A tryptophan projected from a helix of the target, beside an extended strand whose backbone was available for pairing. Together they formed the site addressed by a 65-residue minibinder on the preprotein translocase subunit SecB from Fibrobacteraceae. All structures and outcomes described here were computed, and none was measured experimentally.

The target sequence was: MKEKFKELLGLLQLADIRFMESHEAVVFYPEELEKGEQAEVKTGQAFANEDPAVNNGNLLFRIKYEINFAVRGKDYFKTQYVIAVIFTTSDLEKSLELLKDEKLKEVFIRQQLNRTLWTVLRGTVLDAFNRHSLKPLPLPWLM

The starting binder sequence was: SLEEELKGLDPFFRELVEAALRSFGDPDAKVEIRHYEKDGQPYSSVRIENSEGDILVLTNHSEEN

A model of the two together, with the target as the first chain:
């Protein structure tokens, strides 16, 4: 695992991150929270089983993120994003061979993209709150 | 330790929790991490209560595609 991961890391370079689908829905507009009431952020993620796709010699991975917001036990804002992550490779055949290992593939994507994807998604969700006229909550990650 | 418990989280979810701790939580914040299953799917939950009494719950799960 460690040696295969380093080999894969040496072959692939992040080229782009694209939003393929964006879905945002306000369920209701919550009133401001009182002291002792809780806000909740529910996240989920799914990876496409058929990844990577090959496109003009590049590798494309698709990740679906679900990020839902709740107050007082009820969801009030629901979001879903399908994100394409695109890598260039210095050796396509070797990259595809290494990526047949499903565990290596999952570890690579989860570890290599987490900070970048977090930064992009945080900005996207903050913008979504603004576009939907949702009041800022005490949600430190939206800062 | 909290640091070791955070390392056990999904990497994307860990970034969210750490961001919340930097901005929402304070040095005296109470943090509780739970792992559980619902309908056969693993979940992780982090509850942060700051010194002012504000409560943020962060939950993560992975779904099969």
């Amino acid at each position: 695992m460690k040696e295969k991961f380093k080999e894969l890391l040496g072959l692939l370079q992040l080229a782009d991150i694209r939003f393929m689908e964006s879905h945002e829905a306000v369920v209701f507009y919550p009133e401001e929270l009182e002291k002792g009431e809780q806000a909740e952020v529910k996240t989920g993620q799914a990876f496409a089983n058929e990844d990577p796709a090959v496109n003009n010699g590049n590798l494309l991975f698709r990740i679906k993120y679900e990020i839902n917001f709740a107050v007082r036990g009820k969801d009030y804002f629901k979001t879903q994003y399908v994100i394409a992550v695109i890598f260039t490779t210095s050796d396509l055949e070797k990259s595809l061979e290494l990526l047949k290992d499903e565990k290596l593939k999952e570890v690579f994507i989860r570890q290599q993209l987490n900070r970048t994807l977090w930064t992009v998604l945080r900005g996207t969700v903050l913008d979504a709150f603004n576009r939907h006229s949702l009041k800022p909550l005490p949600l430190p990650w939206l800062m | 330790s909290l640091e070791e418990e955070l390392k056990g989280l999904d990497p994307f979810f860990r970034e969210l929790v750490e961001a919340a701790l930097r901005s929402f939580g304070d040095p005296d914040a109470k943090v509780e991490i739970r792992h559980y299953e619902k309908d056969g799917q693993p979940y992780s939950s982090v509850r942060i209560e700051n010194s002012e009494g504000d409560i943020l719950v962060l939950t993560n799960h992975s779904e099969e595609n």

In the starting model, the binder's second helix lay against that tryptophan, W118, while its third strand and tail ran along target residues A39 to Q45. Each mutant was compared with the best design so far, termed the reference.

L16F and L56G were introduced together. Binder L16, in the second helix, had rested against target W118 and W141, and L56, in the third strand, against target A39. With both substitutions, the predicted association deteriorated sharply. F16 reached target V41, T43 and W118 but left W141, G56 made almost no contact, and binder L58 lost target V41. The larger ring may have disturbed the packing, or glycine may have left a cavity and loosened the strand; the two effects could not be separated.

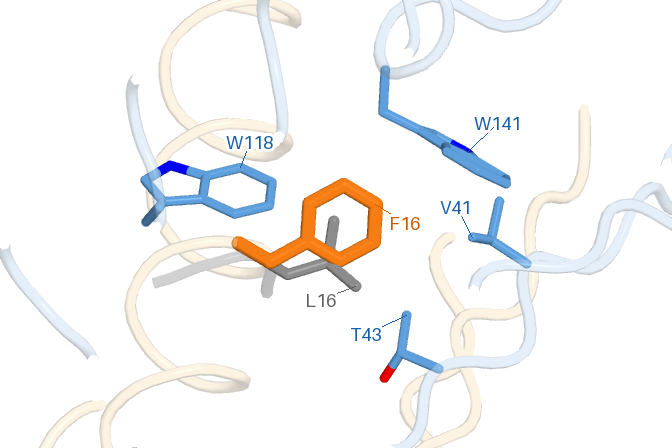
L16F is shown with the old side chain in gray, the new one in orange, and target V41, T43, W118 and W141 in blue. Each close-up shows one of several predicted models, with close polar atoms joined by dashes; the text follows the consensus of the predictions, so the two can differ.

E15R reversed the charge of a helix residue that lay on target W118. Predicted binding was unchanged relative to the reference. The arginine kept W118 and added target N114 and R115, but repulsion from R115 may have offset the extra packing.

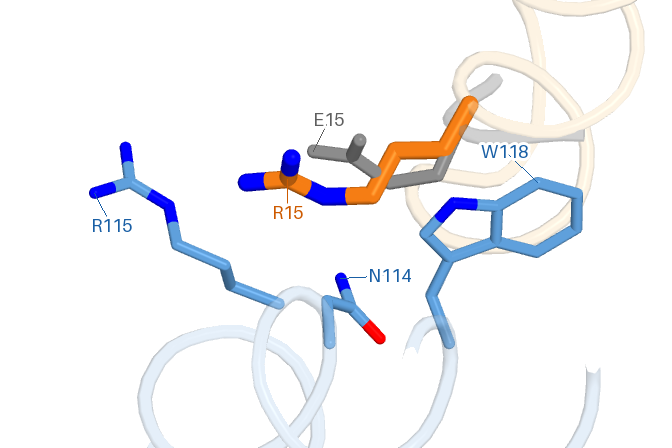
E15R is shown with target N114, R115 and W118.

F24I replaced a ring further along the helix that touched target P140. The mutant was expected to grip about as tightly as the reference. Isoleucine made no persistent contact with the target, suggesting that the ring had contributed little.

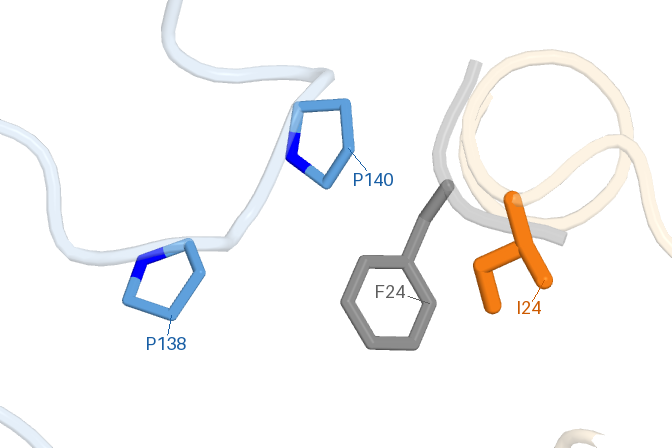
F24I is shown with target P138 and P140.

N60H altered a third-strand residue that hydrogen-bonded to target T43. In the modelled complex, this variant bound more favorably, and it became the reference. Histidine preserved the bond and also lay against target Q45, while the binder's tail gained packing on target A46 and N49. The ring probably suited this polar surface because it added contact area without giving up hydrogen bonding.

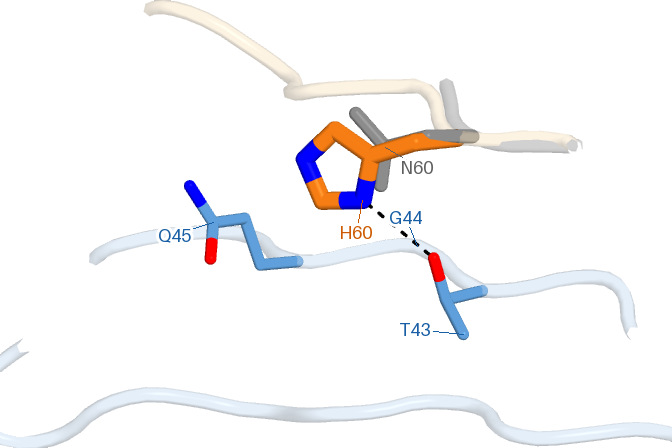
N60H is shown with target T43, G44 and Q45.

H61Y changed the adjacent residue, which covered target G44 and paired through its backbone with T43 and Q45. With tyrosine, the predicted association seemed to hold. The backbone bonds persisted, and the side chain added packing on target T43 and a hydrogen bond to E66. That bond may have been worth little more than the bonds to water it replaced.

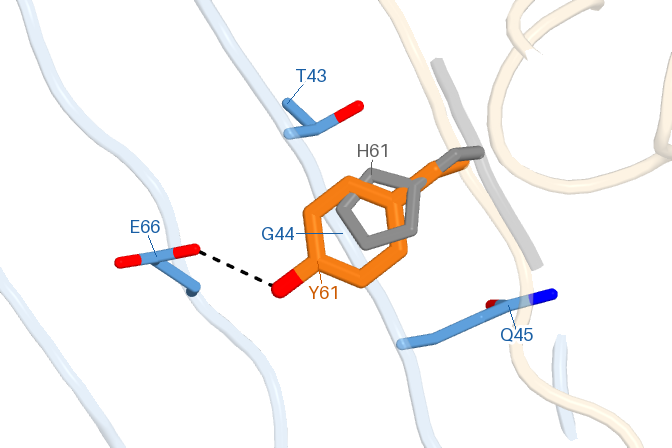
H61Y is shown with target T43, G44, Q45 and E66.

V57T placed a hydroxyl on a strand residue that touched target Q38 and E40 and made backbone bonds to A39 and V41. The prediction was of no change in binding. Threonine lost Q38 but kept the rest, probably because it shares valine's branched, strand-favoring shape.

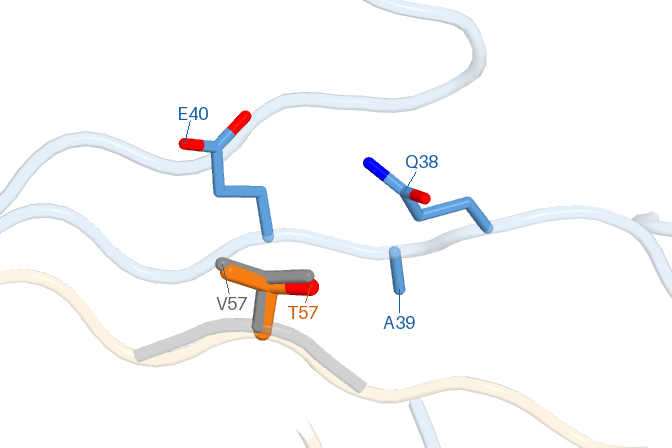
V57T is shown with target Q38, A39 and E40.

E63L removed a charge from the tail, where glutamate contacted target A46 and shared a backbone bond with Q45. The computed grip was about as tight as before. Leucine spread over target G44, Q45, K64 and E66, but binder H61 lost its packing on G44 and binder S62 its bond to target R110, so gains and losses may have cancelled.

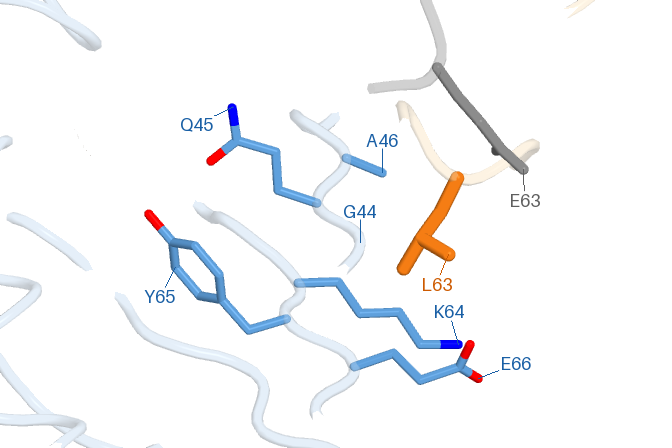
E63L is shown with target G44, Q45, A46, K64, Y65 and E66, the old binder superimposed on the new pose.

V57F enlarged the strand valine that lay across target Q38 and E40. This variant was modelled to bind less favorably than the reference. Phenylalanine touched the same residues and kept the backbone bonds, so the contacts did not explain the loss. Given the tolerance of threonine, a small branched side chain may have fitted best.

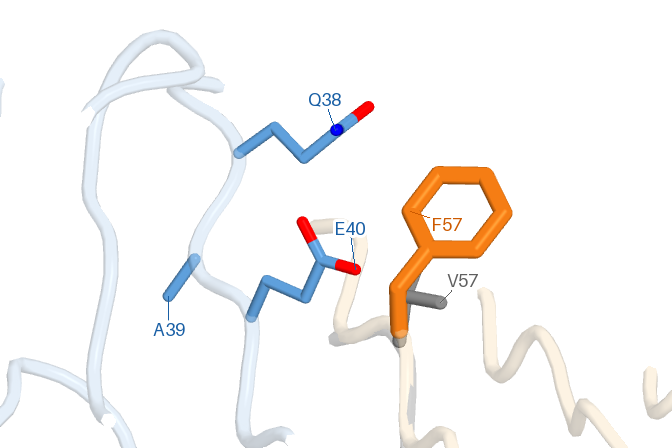
V57F is shown with target Q38, A39 and E40.

F12R put a charge in place of the helix ring nestled among target T43, Y65, W118 and L121. With this substitution, the predicted association deteriorated greatly. Arginine touched only target N114, and binder P11 and E15 lost their contacts with target N114 and W118, respectively. The likely cause was the emptying of a largely hydrophobic pocket that could not accommodate a charge.

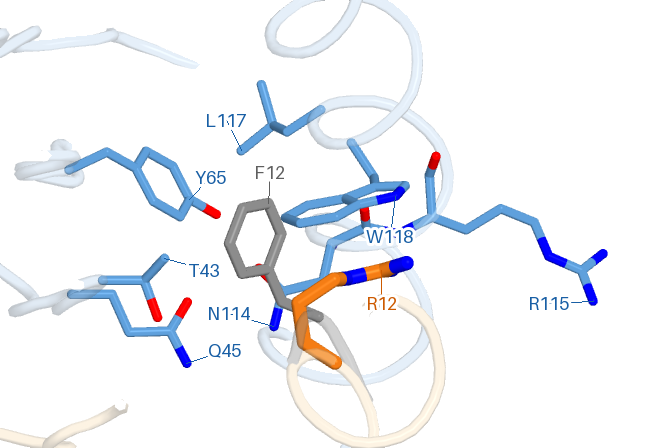
F12R is shown with target T43, Q45, Y65, N114, R115, L117 and W118.

E64M replaced a tail glutamate that sat close to target E106. Predicted binding improved, and the substitution joined N60H in the reference. Methionine lay against target F47, N49 and E106, and binder N65 gained backbone pairing with F47 and N49. Relief of repulsion between the two acids and the new nonpolar packing could both have contributed.

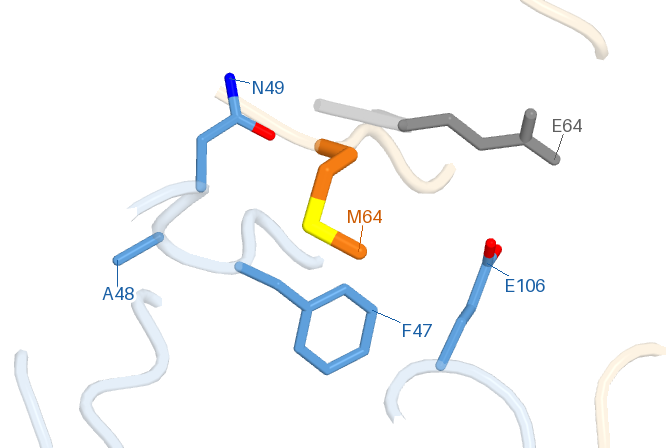
E64M is shown with target F47, A48, N49 and E106.

S62V changed the residue just beyond the binder's strand, which touched target Q45 and hydrogen-bonded to R110. The mutant was expected to hold the target about as firmly as the reference. Valine exchanged those contacts for packing on target F47, apparently an even trade in this background.

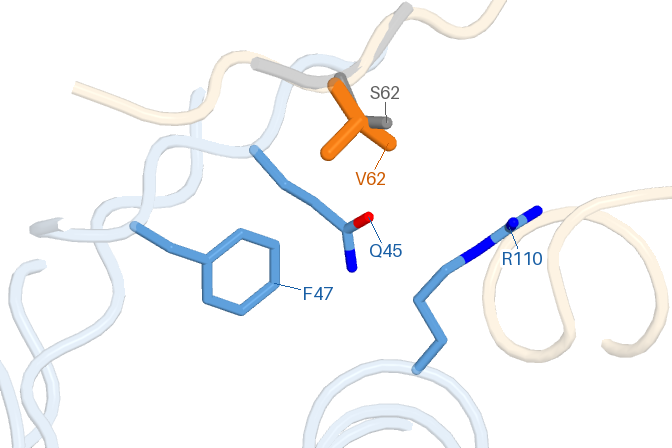
S62V is shown with target Q45, F47 and R110.

E15R was next combined with H61N. In the reference, binder E15 lay on target R115 and W118 and formed a salt bridge with R115, while H61 covered target G44. The double variant bound more favorably in the model, and both substitutions were carried forward. R15 hydrogen-bonded to target N114 and packed along N114, R115 and W118 despite the like charge; N61 kept only the backbone pairing. Binder D10 also gained a bond to target Q45, and F12 reached target L117. Because E15R alone had been neutral in an earlier background and H61N was not tested alone, neither could be given the credit.

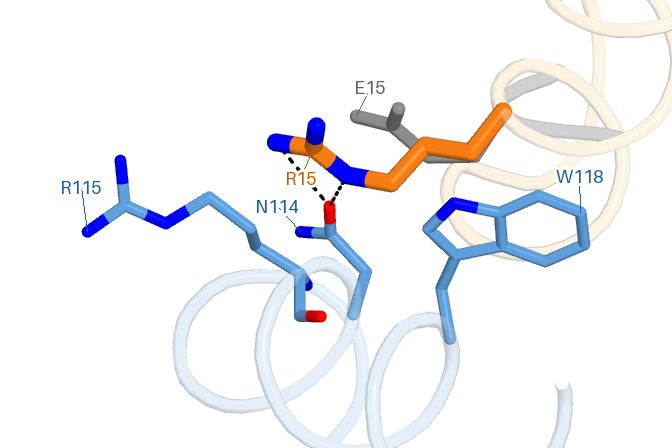
E15R is shown with target N114, R115 and W118.

E52W altered a binder loop residue joined to target K35 by a salt bridge and a backbone hydrogen bond. With tryptophan, the predicted association seemed to deteriorate. The ring only grazed K35, and binder R15 lost its bond to target N114. Bulk was apparently no replacement for the charge pair.

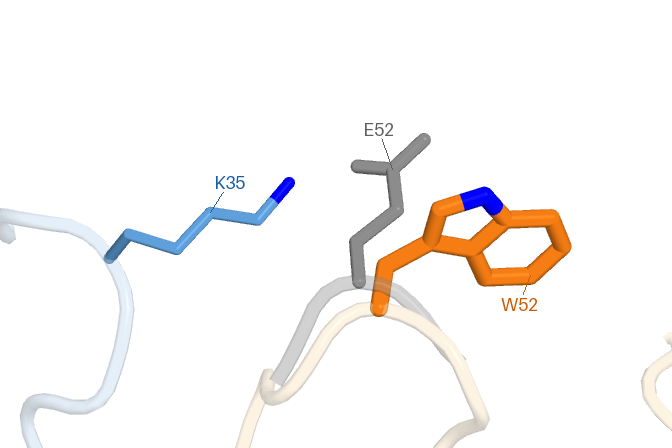
E52W is shown with target K35.

D10A truncated the loop residue preceding the second helix, which formed a salt bridge with target R110 and a hydrogen bond with Q45. Binding was predicted to weaken. Alanine made neither interaction, and binder F12 and R15 lost contact with target L117 and N114, respectively. The aspartate probably helped to seat the helix as well as complementing R110.

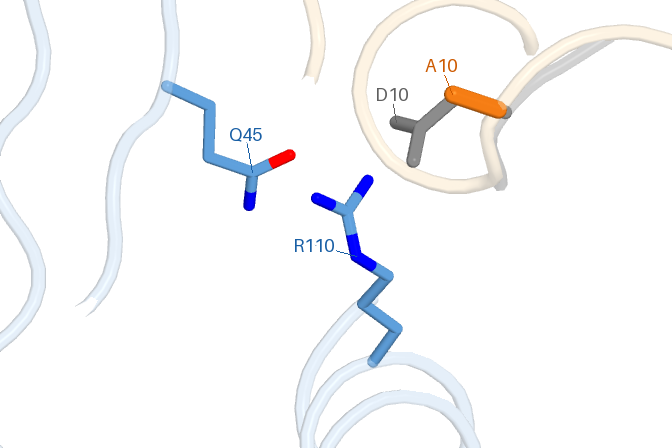
D10A is shown with target Q45 and R110.

N61T exchanged a strand residue whose contacts were backbone bonds to target T43 and Q45. The expected grip matched that of the reference. Threonine retained both bonds, as tyrosine had, consistent with a position that acted mainly through its backbone.

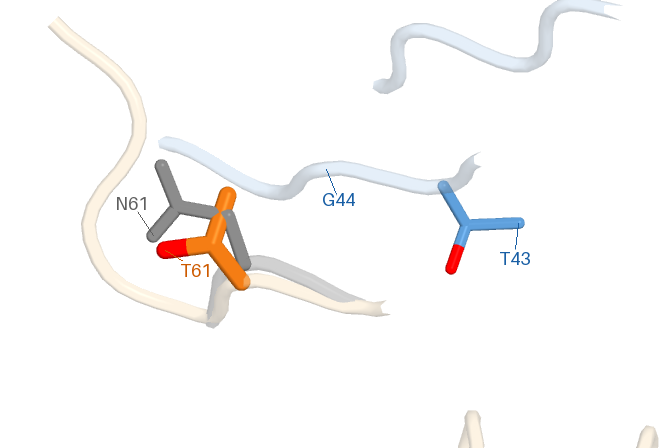
N61T is shown with target T43 and G44.

S62A removed the hydroxyl from a serine that now bonded to target R110 through its backbone. In the modelled complex, the variant bound as favorably as the reference. Alanine kept that bond, suggesting that the hydroxyl was dispensable.

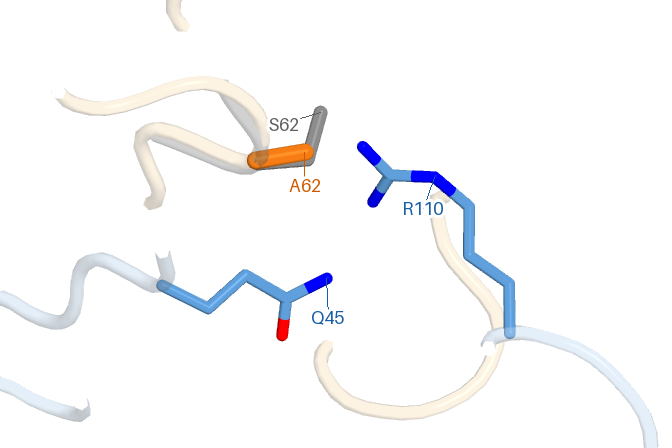
S62A is shown with target Q45 and R110.

T59R lengthened a mid-strand residue whose backbone paired with target V41 and T43. With arginine, the computed association worsened. The pairing survived, and the side chain added a salt bridge to target E40 and packing on E40 and K42, so its own contacts did not account for the decline. Losing threonine's strand preference and restraining a flexible side chain may have outweighed them.

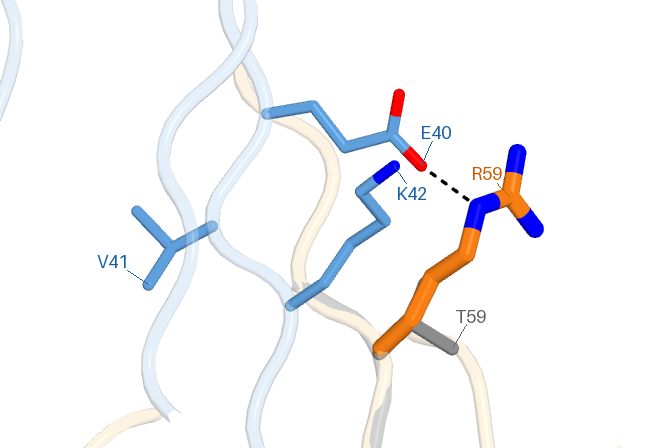
T59R is shown with target E40, V41 and K42.

P11R and H60R were made together. Binder P11, at the start of the second helix, touched target N114, and H60 hydrogen-bonded to target T43 and Q45. Predicted binding was much weaker. R11 still met N114, but R60 scarcely reached T43, and the backbone bonds from binder N61 to target Q45 and from S62 to target R110 disappeared. The losses clustered around position 60, although removal of the rigid proline could also have been responsible.

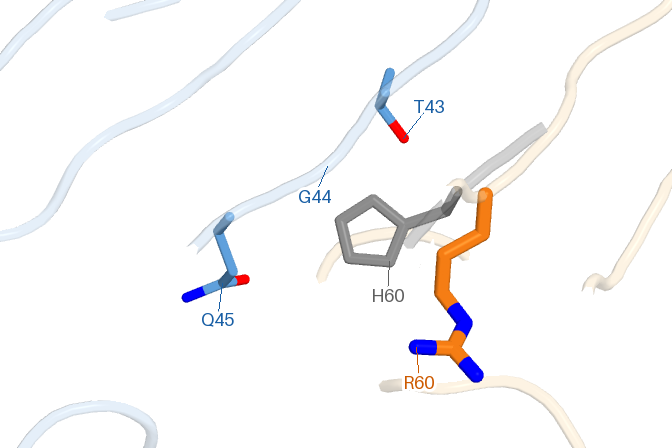
H60R is shown with target T43, G44 and Q45.

S62V was tested again, now with R15 and N61 present and the serine backbone bonded to target R110. The mutant was expected to grip more loosely than the reference. Valine lay against target Q45 and F47, but the R110 bond was lost, as was the bond from binder D10 to target Q45. Since alanine was tolerated here and valine had been tolerated earlier, the branched side chain probably disturbed an arrangement specific to this reference.

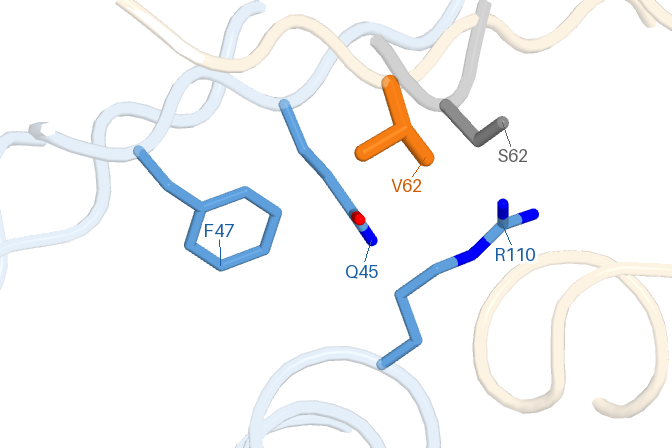
S62V is shown with target Q45, F47 and R110.

The best design therefore carried E15R, N60H, H61N and E64M. It was predicted to bind far better than the starting binder, with a confidently modelled interface.

Its sequence was: SLEEELKGLDPFFRRLVEAALRSFGDPDAKVEIRHYEKDGQPYSSVRIENSEGDILVLTHNSEMN

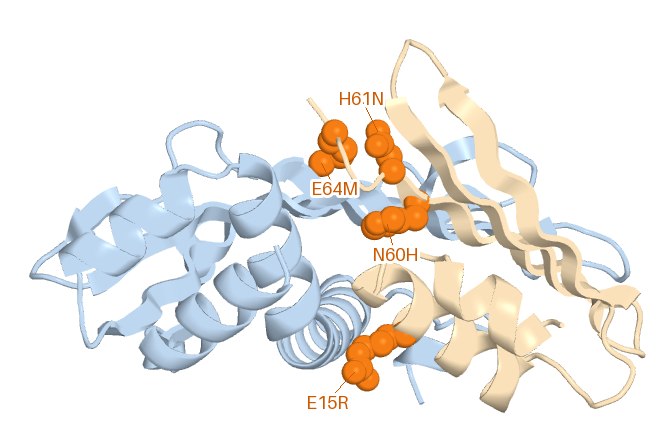
The whole final complex is shown with the target in pale blue, the binder in pale orange, and side chains that differ from the start as orange spheres.

Overall, the predictions favored a binder that covered the surface around target W118 with a helix while pairing a strand with target A39 to Q45. On the helix, they favored a hydrophobic ring at binder position 12, against target Y65, L117, W118 and L121, with leucine retained at 16; the ring at 24 was replaceable. Acidic residues were preferred at binder positions 10 and 52, opposite target R110 and K35.

Along the binder's strand, the predictions favored small branched residues at 57 and 59 and histidine at 60, followed by serine or alanine at 62. Position 61 accepted several side chains, and the best design paired asparagine there with arginine at 15. Methionine was preferred to glutamate at 64, although its placement varied: in the final model it lay on target G44, Q45, A46, K64 and E66. The changes to avoid were a positive charge at 12, loss of either acidic anchor, bulky residues at 57 or 59, valine at 62 in the final background, and the pairs L16F with L56G and P11R with H60R.